Mutating a minibinder against the ATP synthase epsilon chain

The target is the epsilon chain of ATP synthase from Alphaproteobacteria. The site spans a largely hydrophobic surface of strands and loops and a helical region near the C-terminus.

Target sequence: MSNSNPSKLHFSLVSPERELFSGEVDHVVIDGANGQFGALVHHAPVMSVVKAGAVKIIDGNVVSKMYVGGGIVDVTPTGVTILTQDAVDLAKLDLAAIGQEISELKEDVRDAKGDAARAMFAAKLARLEAIVSAAA

The 75-residue binder lays its N-terminal loop along a target strand and covers the rest of the site with two helices.

Starting sequence: NPPITIEELEEMLKENEEYLKSYEEGKEYFKKRYQKAVESGDEDSVKKSKKFIKEAKTFIRAYKDFIAVVKAQLQ

Structure prediction before any mutation:
Amino acid sequence: MSNSNPSKLHFSLVSPERELFSGEVDHVVIDGANGQFGALVHHAPVMSVVKAGAVKIIDGNVVSKMYVGGGIVDVTPTGVTILTQDAVDLAKLDLAAIGQEISELKEDVRDAKGDAARAMFAAKLARLEAIVSAAA
Amino acid sequence: NPPITIEELEEMLKENEEYLKSYEEGKEYFKKRYQKAVESGDEDSVKKSKKFIKEAKTFIRAYKDFIAVVKAQLQ
Repeated sequence: MSNSNPSKLHFSLVSPERELFSGEVDHVVIDGANGQFGALVHHAPVMSVVKAGAVKIIDGNVVSKMYVGGGIVDVTPTGVTILTQDAVDLAKLDLAAIGQEISELKEDVRDAKGDAARAMFAAKLARLEAIVSAAA
Repeated sequence: NPPITIEELEEMLKENEEYLKSYEEGKEYFKKRYQKAVESGDEDSVKKSKKFIKEAKTFIRAYKDFIAVVKAQLQ
């Protein structure tokens, strides 16, 4: 993809396993510590908190949504990188399967024998609920 | 958008370490259930335990790698 439009910014969404997105876009909308914000070209350099939630990637008429489980955004005049421990492409979700898994996890939390199992089930449940919320 | 503070990095580190602990302890729990399920021939419990162990390993790696990034920012 040739960069013939200097008004675009380079956006990269990186998790430890892989880069989920890399490309030139018009802007991104991110949940920060103090609410949603947009990142545009020529932004002064800053590193900020990203809260768990949706990231909208906007390029012309195309809007893509990704879930991030929290992380750090690094903003420069030409690009934005989100570093996160957890990222999911929301276009690829099976919401019915996630709903069933949520129901099973609620039972698992209720029925857990011991703090270790309950904590893992609760962490998984909180994640899936956040993903569903971001998809709405 | 305000710059990230040391306090925010420390809170992020604490949260990520708590999630890491949850997945590490959960993985050990399901390893024990896996052993018992194999011994009893409970194939459904074997499948469930293997799934949760695999998922836990994935998140453990992701949280460890991200924690290393956060710790580097605190230095």

Nothing here is measured; every structure and outcome is a prediction.

Round 1. A62P/Y63V brings a large predicted loss in target engagement compared with the start. Both positions, in binder helix 2, go from packing to merely grazing target P16 and Q85. Proline probably disturbs the helix, though the lost ring may also matter.

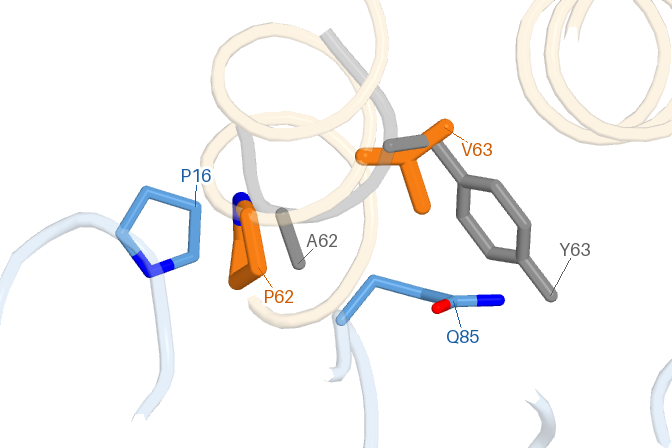
A62P/Y63V beside target P16 and Q85, with old side chains gray, new ones orange and target residues blue. Here and below, any dashes link polar atoms that lie close in one sampled model; some don't hold up in repeat predictions, and the text doesn't count them.

Round 2. Relative to the start, N1F/Q35K makes the predicted interaction stronger. Asparagine touches target F37 and hydrogen-bonds to S48; phenylalanine trades that bond for packing across I30, F37, A39, V46, S48, V73 and V75. Position 35 makes no steady contact either way, so hydrophobic burial is the likelier explanation. This design becomes the current lead.

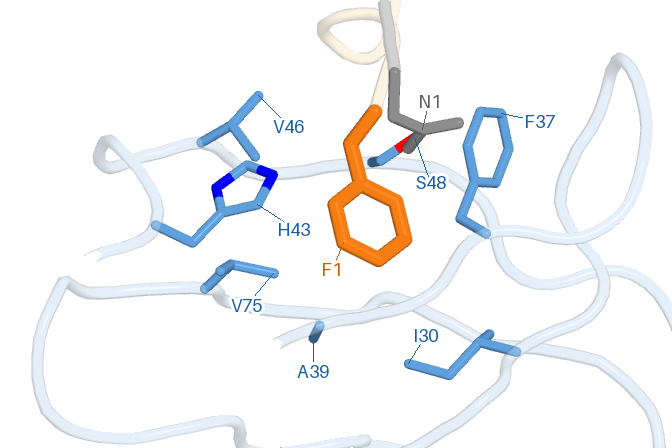
N1F among target I30, F37, A39, V46, S48 and V75.

Round 3. For F1V/F66M, the computed effect on binding is unfavorable. Valine reaches only target F37, while methionine keeps target L83 and T84 but loses G71, I72 and Q85. Hydrophobicity alone seems insufficient, and the lead stands.

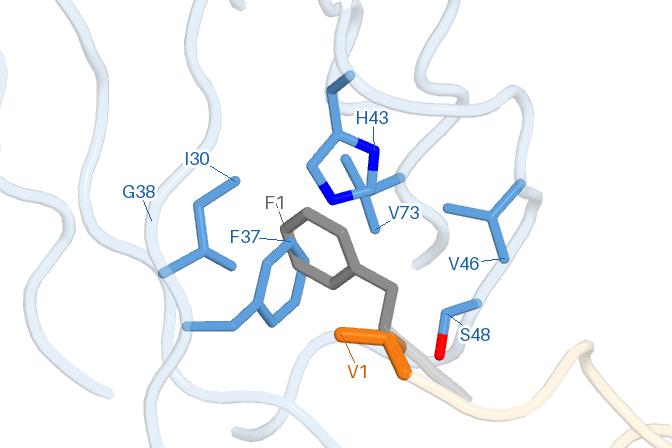
F1V near target I30, F37, V46, S48 and V73.

Round 4. F66N makes for a far worse predicted binder. No reliable complex emerges, so there are no new contacts to read. A small amide is presumably a poor substitute for a ring lying across target G71, I72 and L83 through Q85.

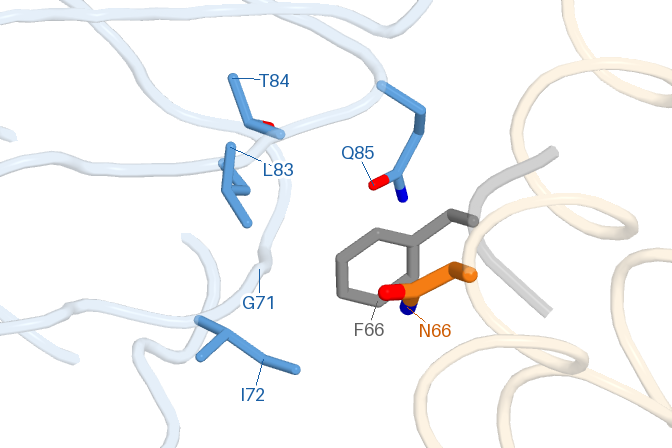
F66N with target G71, I72, L83, T84 and Q85.

Round 5. Modelling I4L/G26L suggests much poorer binding. In the lead, binder I4 pairs its backbone with target M47 and packs along M47 through V49, while binder G26 skims target A116 and M120. The variant cannot be placed with confidence, leaving the cause open.

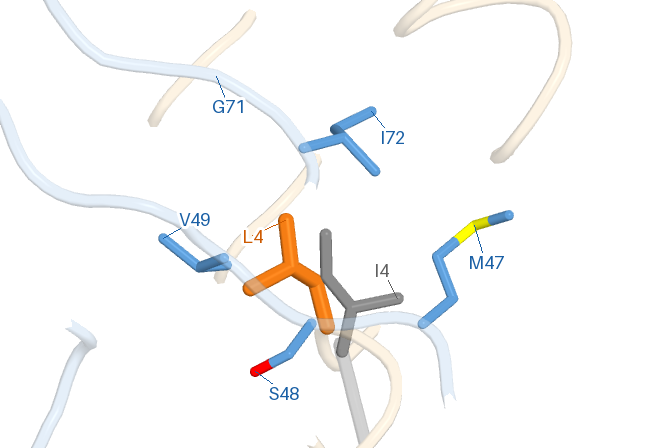
I4L, with the variant laid onto the earlier design's pose, beside target M47, S48 and V49.

Round 6. The predicted outcome of L9A/F30N is a large loss of engagement. Position 30 goes from covering target A117, M120 and F121 to just brushing M120, and position 9 loses its light touch on target I72. Both remove hydrophobic bulk, so either could contribute.

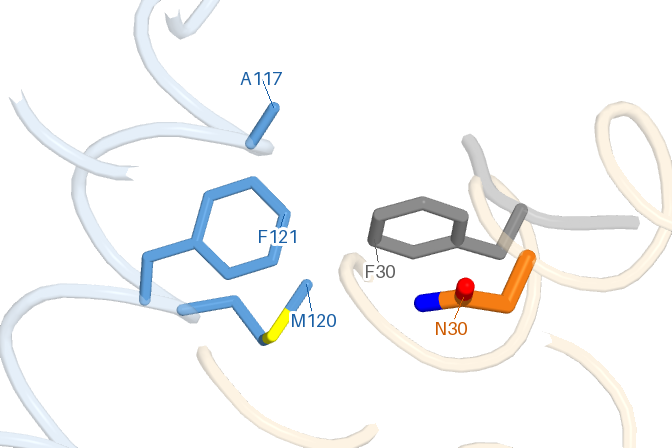
F30N facing target A117, M120 and F121.

Round 7. Relative to the current lead, G26Y/D65N weakens the modelled interaction. The new tyrosine packs against target M120 and hydrogen-bonds to K124, while position 65 stays on target P16. However, binder Y19 and Y23 both leave target A123, suggesting that the added ring displaces existing packing.

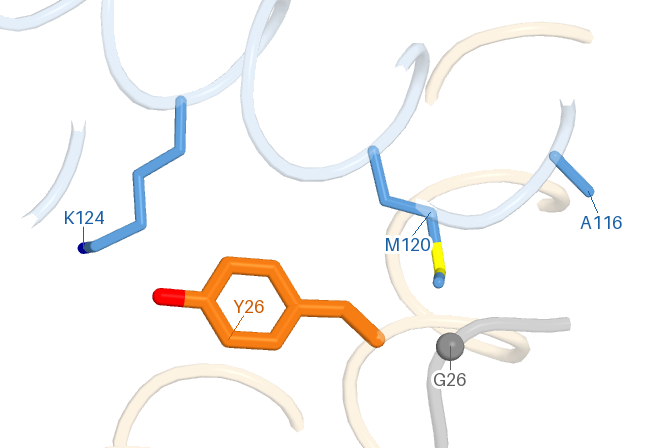
G26Y with target A116, M120 and K124.

Round 8. The prediction for F1Y/Y19K is strongly unfavorable to binding. Tyrosine contacts only target G32 and F37, perhaps because its hydroxyl is hard to bury where phenylalanine sits. Lysine also gives up position 19's contact with target A123.

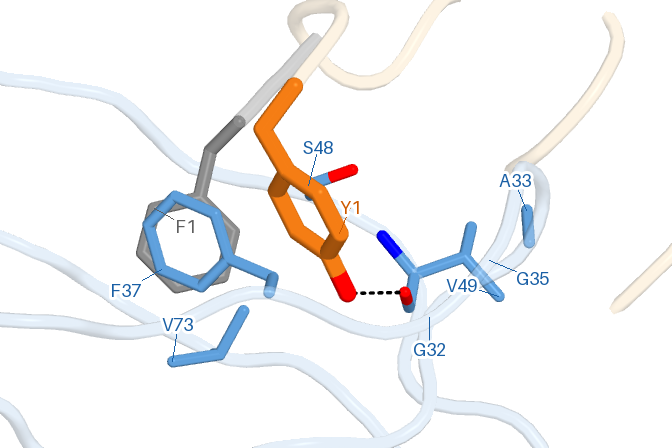
F1Y near target G32, F37, S48 and V73.

Round 9. F59L/Y63I is expected to give a much worse binder. The original rings rest against target R127 and Q85, respectively, whereas both replacements only graze Q85. Shorter aliphatic groups may lack the reach and flat face to lie along these polar side chains.

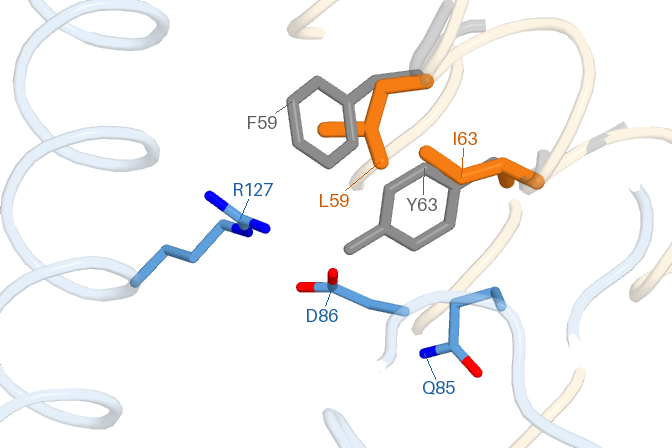
F59L/Y63I beside target Q85, D86 and R127.

Round 10. Modelling I4S/F59L points to far poorer binding. Serine keeps the backbone pairing with target M47 and adds a hydrogen bond to the V49 backbone, but no longer packs against either. Leucine loses target R127. The new bond apparently cannot repay the lost packing.

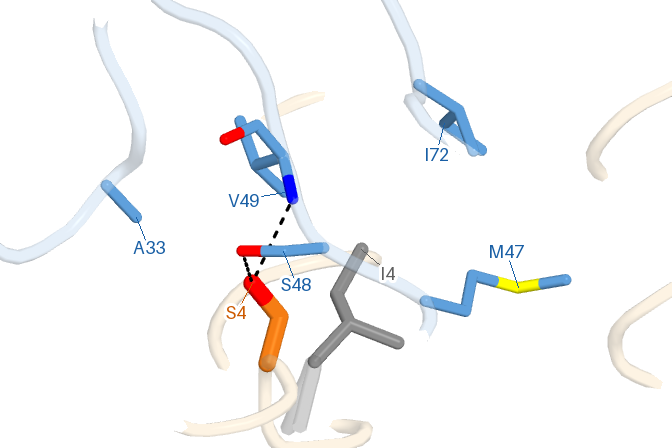
I4S alongside target M47, S48 and V49.

Round 11. F30T results in a predicted loss of engagement. Threonine only skims target M120 and leaves A117 and F121, and binder A56 also comes off M120. With no second mutation involved, this suggests that the patch rewards a large nonpolar side chain.

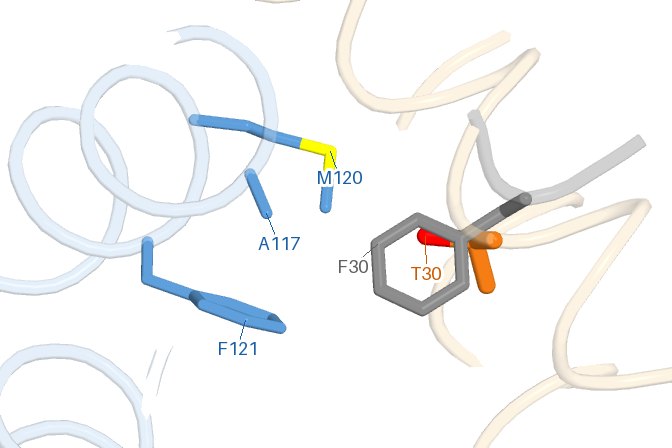
F30T facing target A117, M120 and F121.

Round 12. Compared with the current lead, A62F makes the predicted interaction much weaker. The ring adds target S15, T84 and Q85 to alanine's contact with P16, yet binder Y19 and Y23 lose target A123. The extra bulk may lever helix 1 out of place.

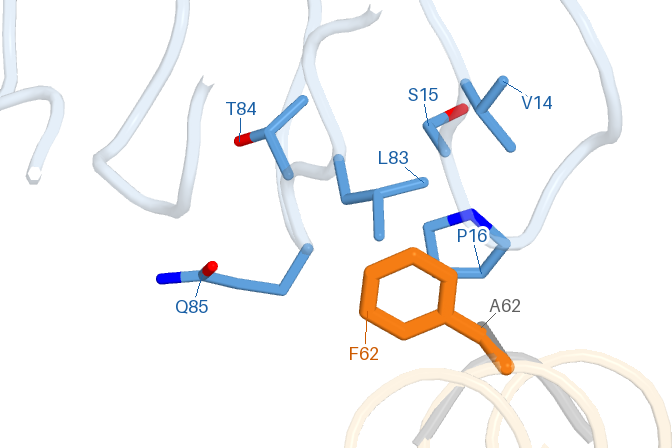
A62F, with the old binder laid onto the new pose, near target S15, P16, T84 and Q85.

Round 13. For Y23F/F66L, the computed call on binding is strongly unfavorable. Without its hydroxyl, position 23 keeps target M120 and A123 but loses K124. Leucine retains only target Q85, another hint that position 66 needs a broad ring, although the two effects are not separated.

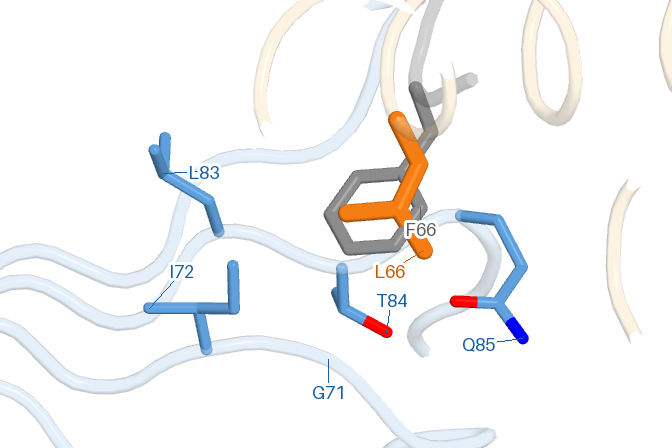
F66L with target G71, I72, L83, T84 and Q85.

Round 14. P2Q makes for an essentially unchanged binder in the prediction. Position 2 hydrogen-bonds to target S48 through its backbone, which glutamine does too, so the side chain seems to matter little. The lead keeps proline.

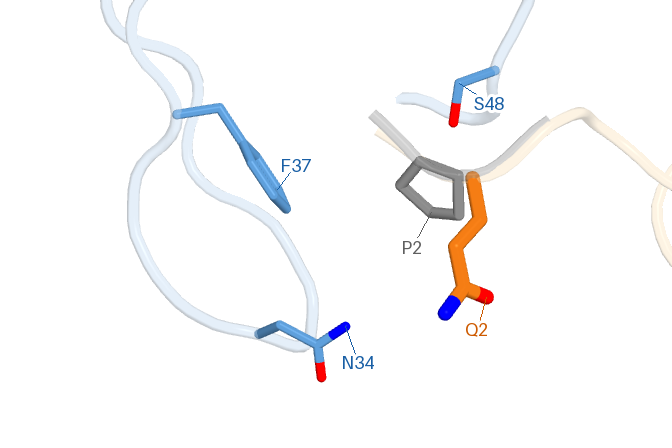
P2Q near target N34, F37 and S48.

Round 15. Modelling K27T/F66W suggests much poorer binding. Position 27 brushes target M120 either way. Tryptophan keeps phenylalanine's partners, adding target P16 and a hydrogen bond to Q85, but binder A56 and A62 lose target M120 and P16, respectively. The larger ring may unseat helix 2.

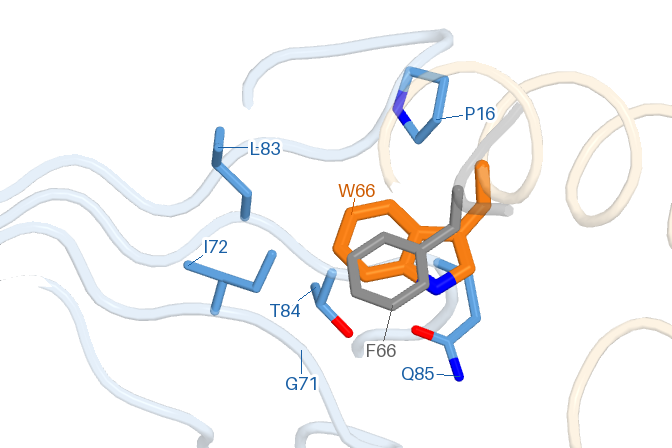
F66W among target P16, G71, I72, L83, T84 and Q85.

Round 16. E25A/R61P brings a large predicted drop in engagement. Alanine settles more closely on target A116, but position 61 loses its salt bridge to target E17. That loss and a proline within helix 2 are both plausible causes.

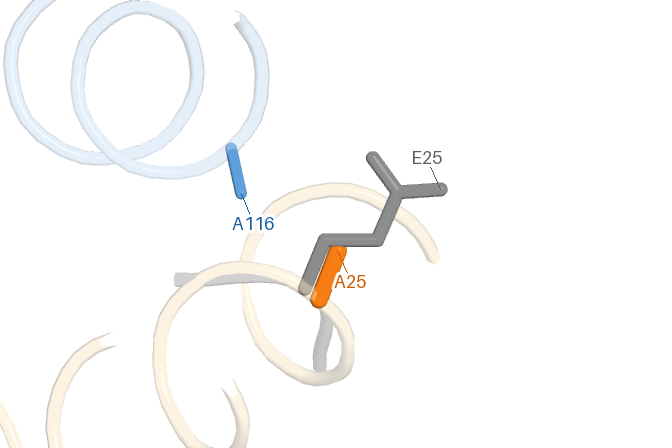
E25A beside target A116.

Round 17. Relative to the current lead, E8D/S22A strengthens the predicted interaction. The two positions keep their partners, target V49 and A119, so the contacts do not explain the gain. Alanine may suit both the helix and its nonpolar neighbor better than serine. Both mutations are carried forward.

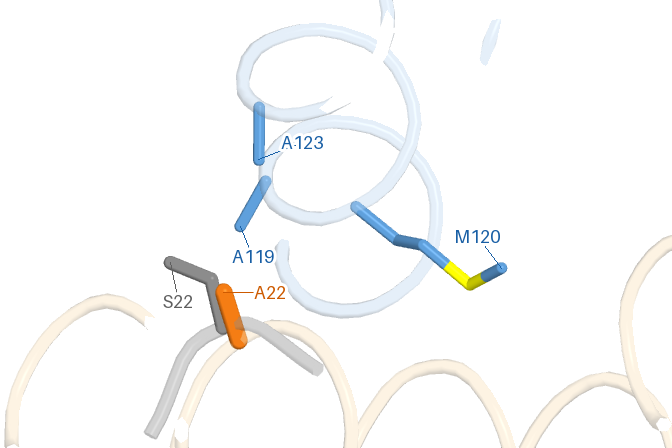
S22A with target A119, M120 and A123.

Round 18. The computed verdict on F1G/F59L is unfavorable for binding. Glycine offers a backbone hydrogen bond to target S48 but vacates the hydrophobic patch, and leucine only just reaches target R127. Either missing ring could account for the decline.

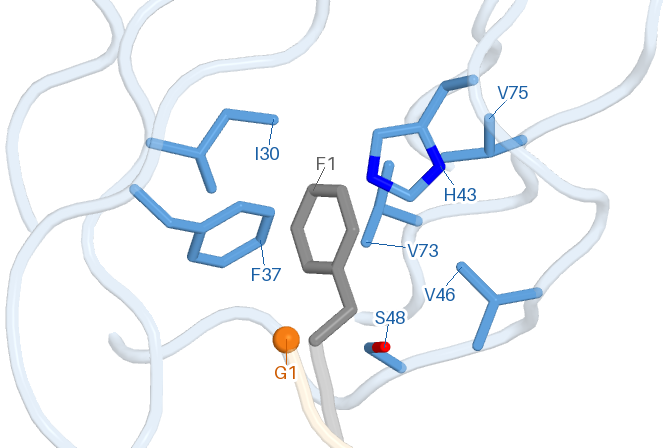
F1G near target F37, H43, V46, S48, V73 and V75.

Round 19. F52L makes for a better predicted binder. Leucine packs against the same target M120, F121 and K124, perhaps fitting more easily, and binder K51 no longer lies near the like charge of target K124. Binder F66 meanwhile regains target I72 and loses L83. The mutation is kept.

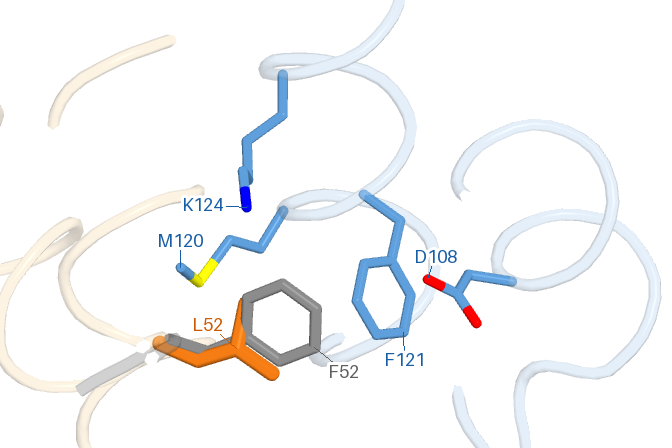
F52L among target D108, M120, F121 and K124.

The best design carries N1F/E8D/S22A/Q35K/F52L and is predicted to bind far better than the start.

Final sequence: FPPITIEDLEEMLKENEEYLKAYEEGKEYFKKRYKKAVESGDEDSVKKSKKLIKEAKTFIRAYKDFIAVVKAQLQ

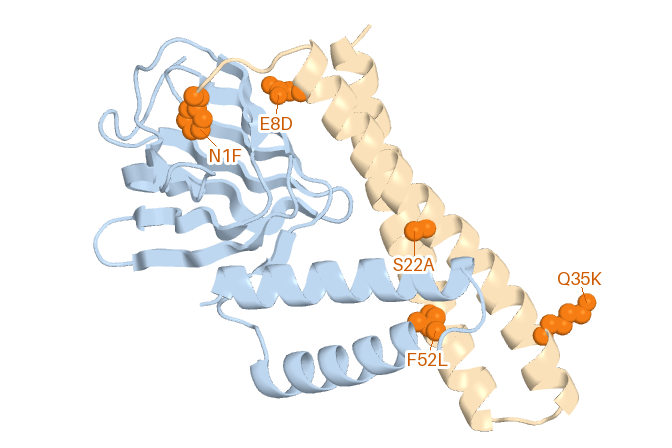
The whole final complex, with the target pale blue, the binder pale orange and side chains that differ from the start as orange spheres.

On the target's strands, the predictions favor phenylalanine at binder positions 1 and 66; every variant replacing either ring fares worse, though most carry a second mutation. Binder I4 appears to supply both backbone pairing and hydrophobic packing. Against the target helix around M120, they favor a large nonpolar group at position 30 and leucine over phenylalanine at 52. Paired mutations lend less direct support to aromatics at binder positions 19, 23, 59 and 63, and to D8 with A22.

The predictions argue for keeping binder position 62, and probably 26, small. They also suggest avoiding proline within helix 2, polar replacements for the hydrophobic anchors, and bulk that gains local contacts at the cost of packing elsewhere.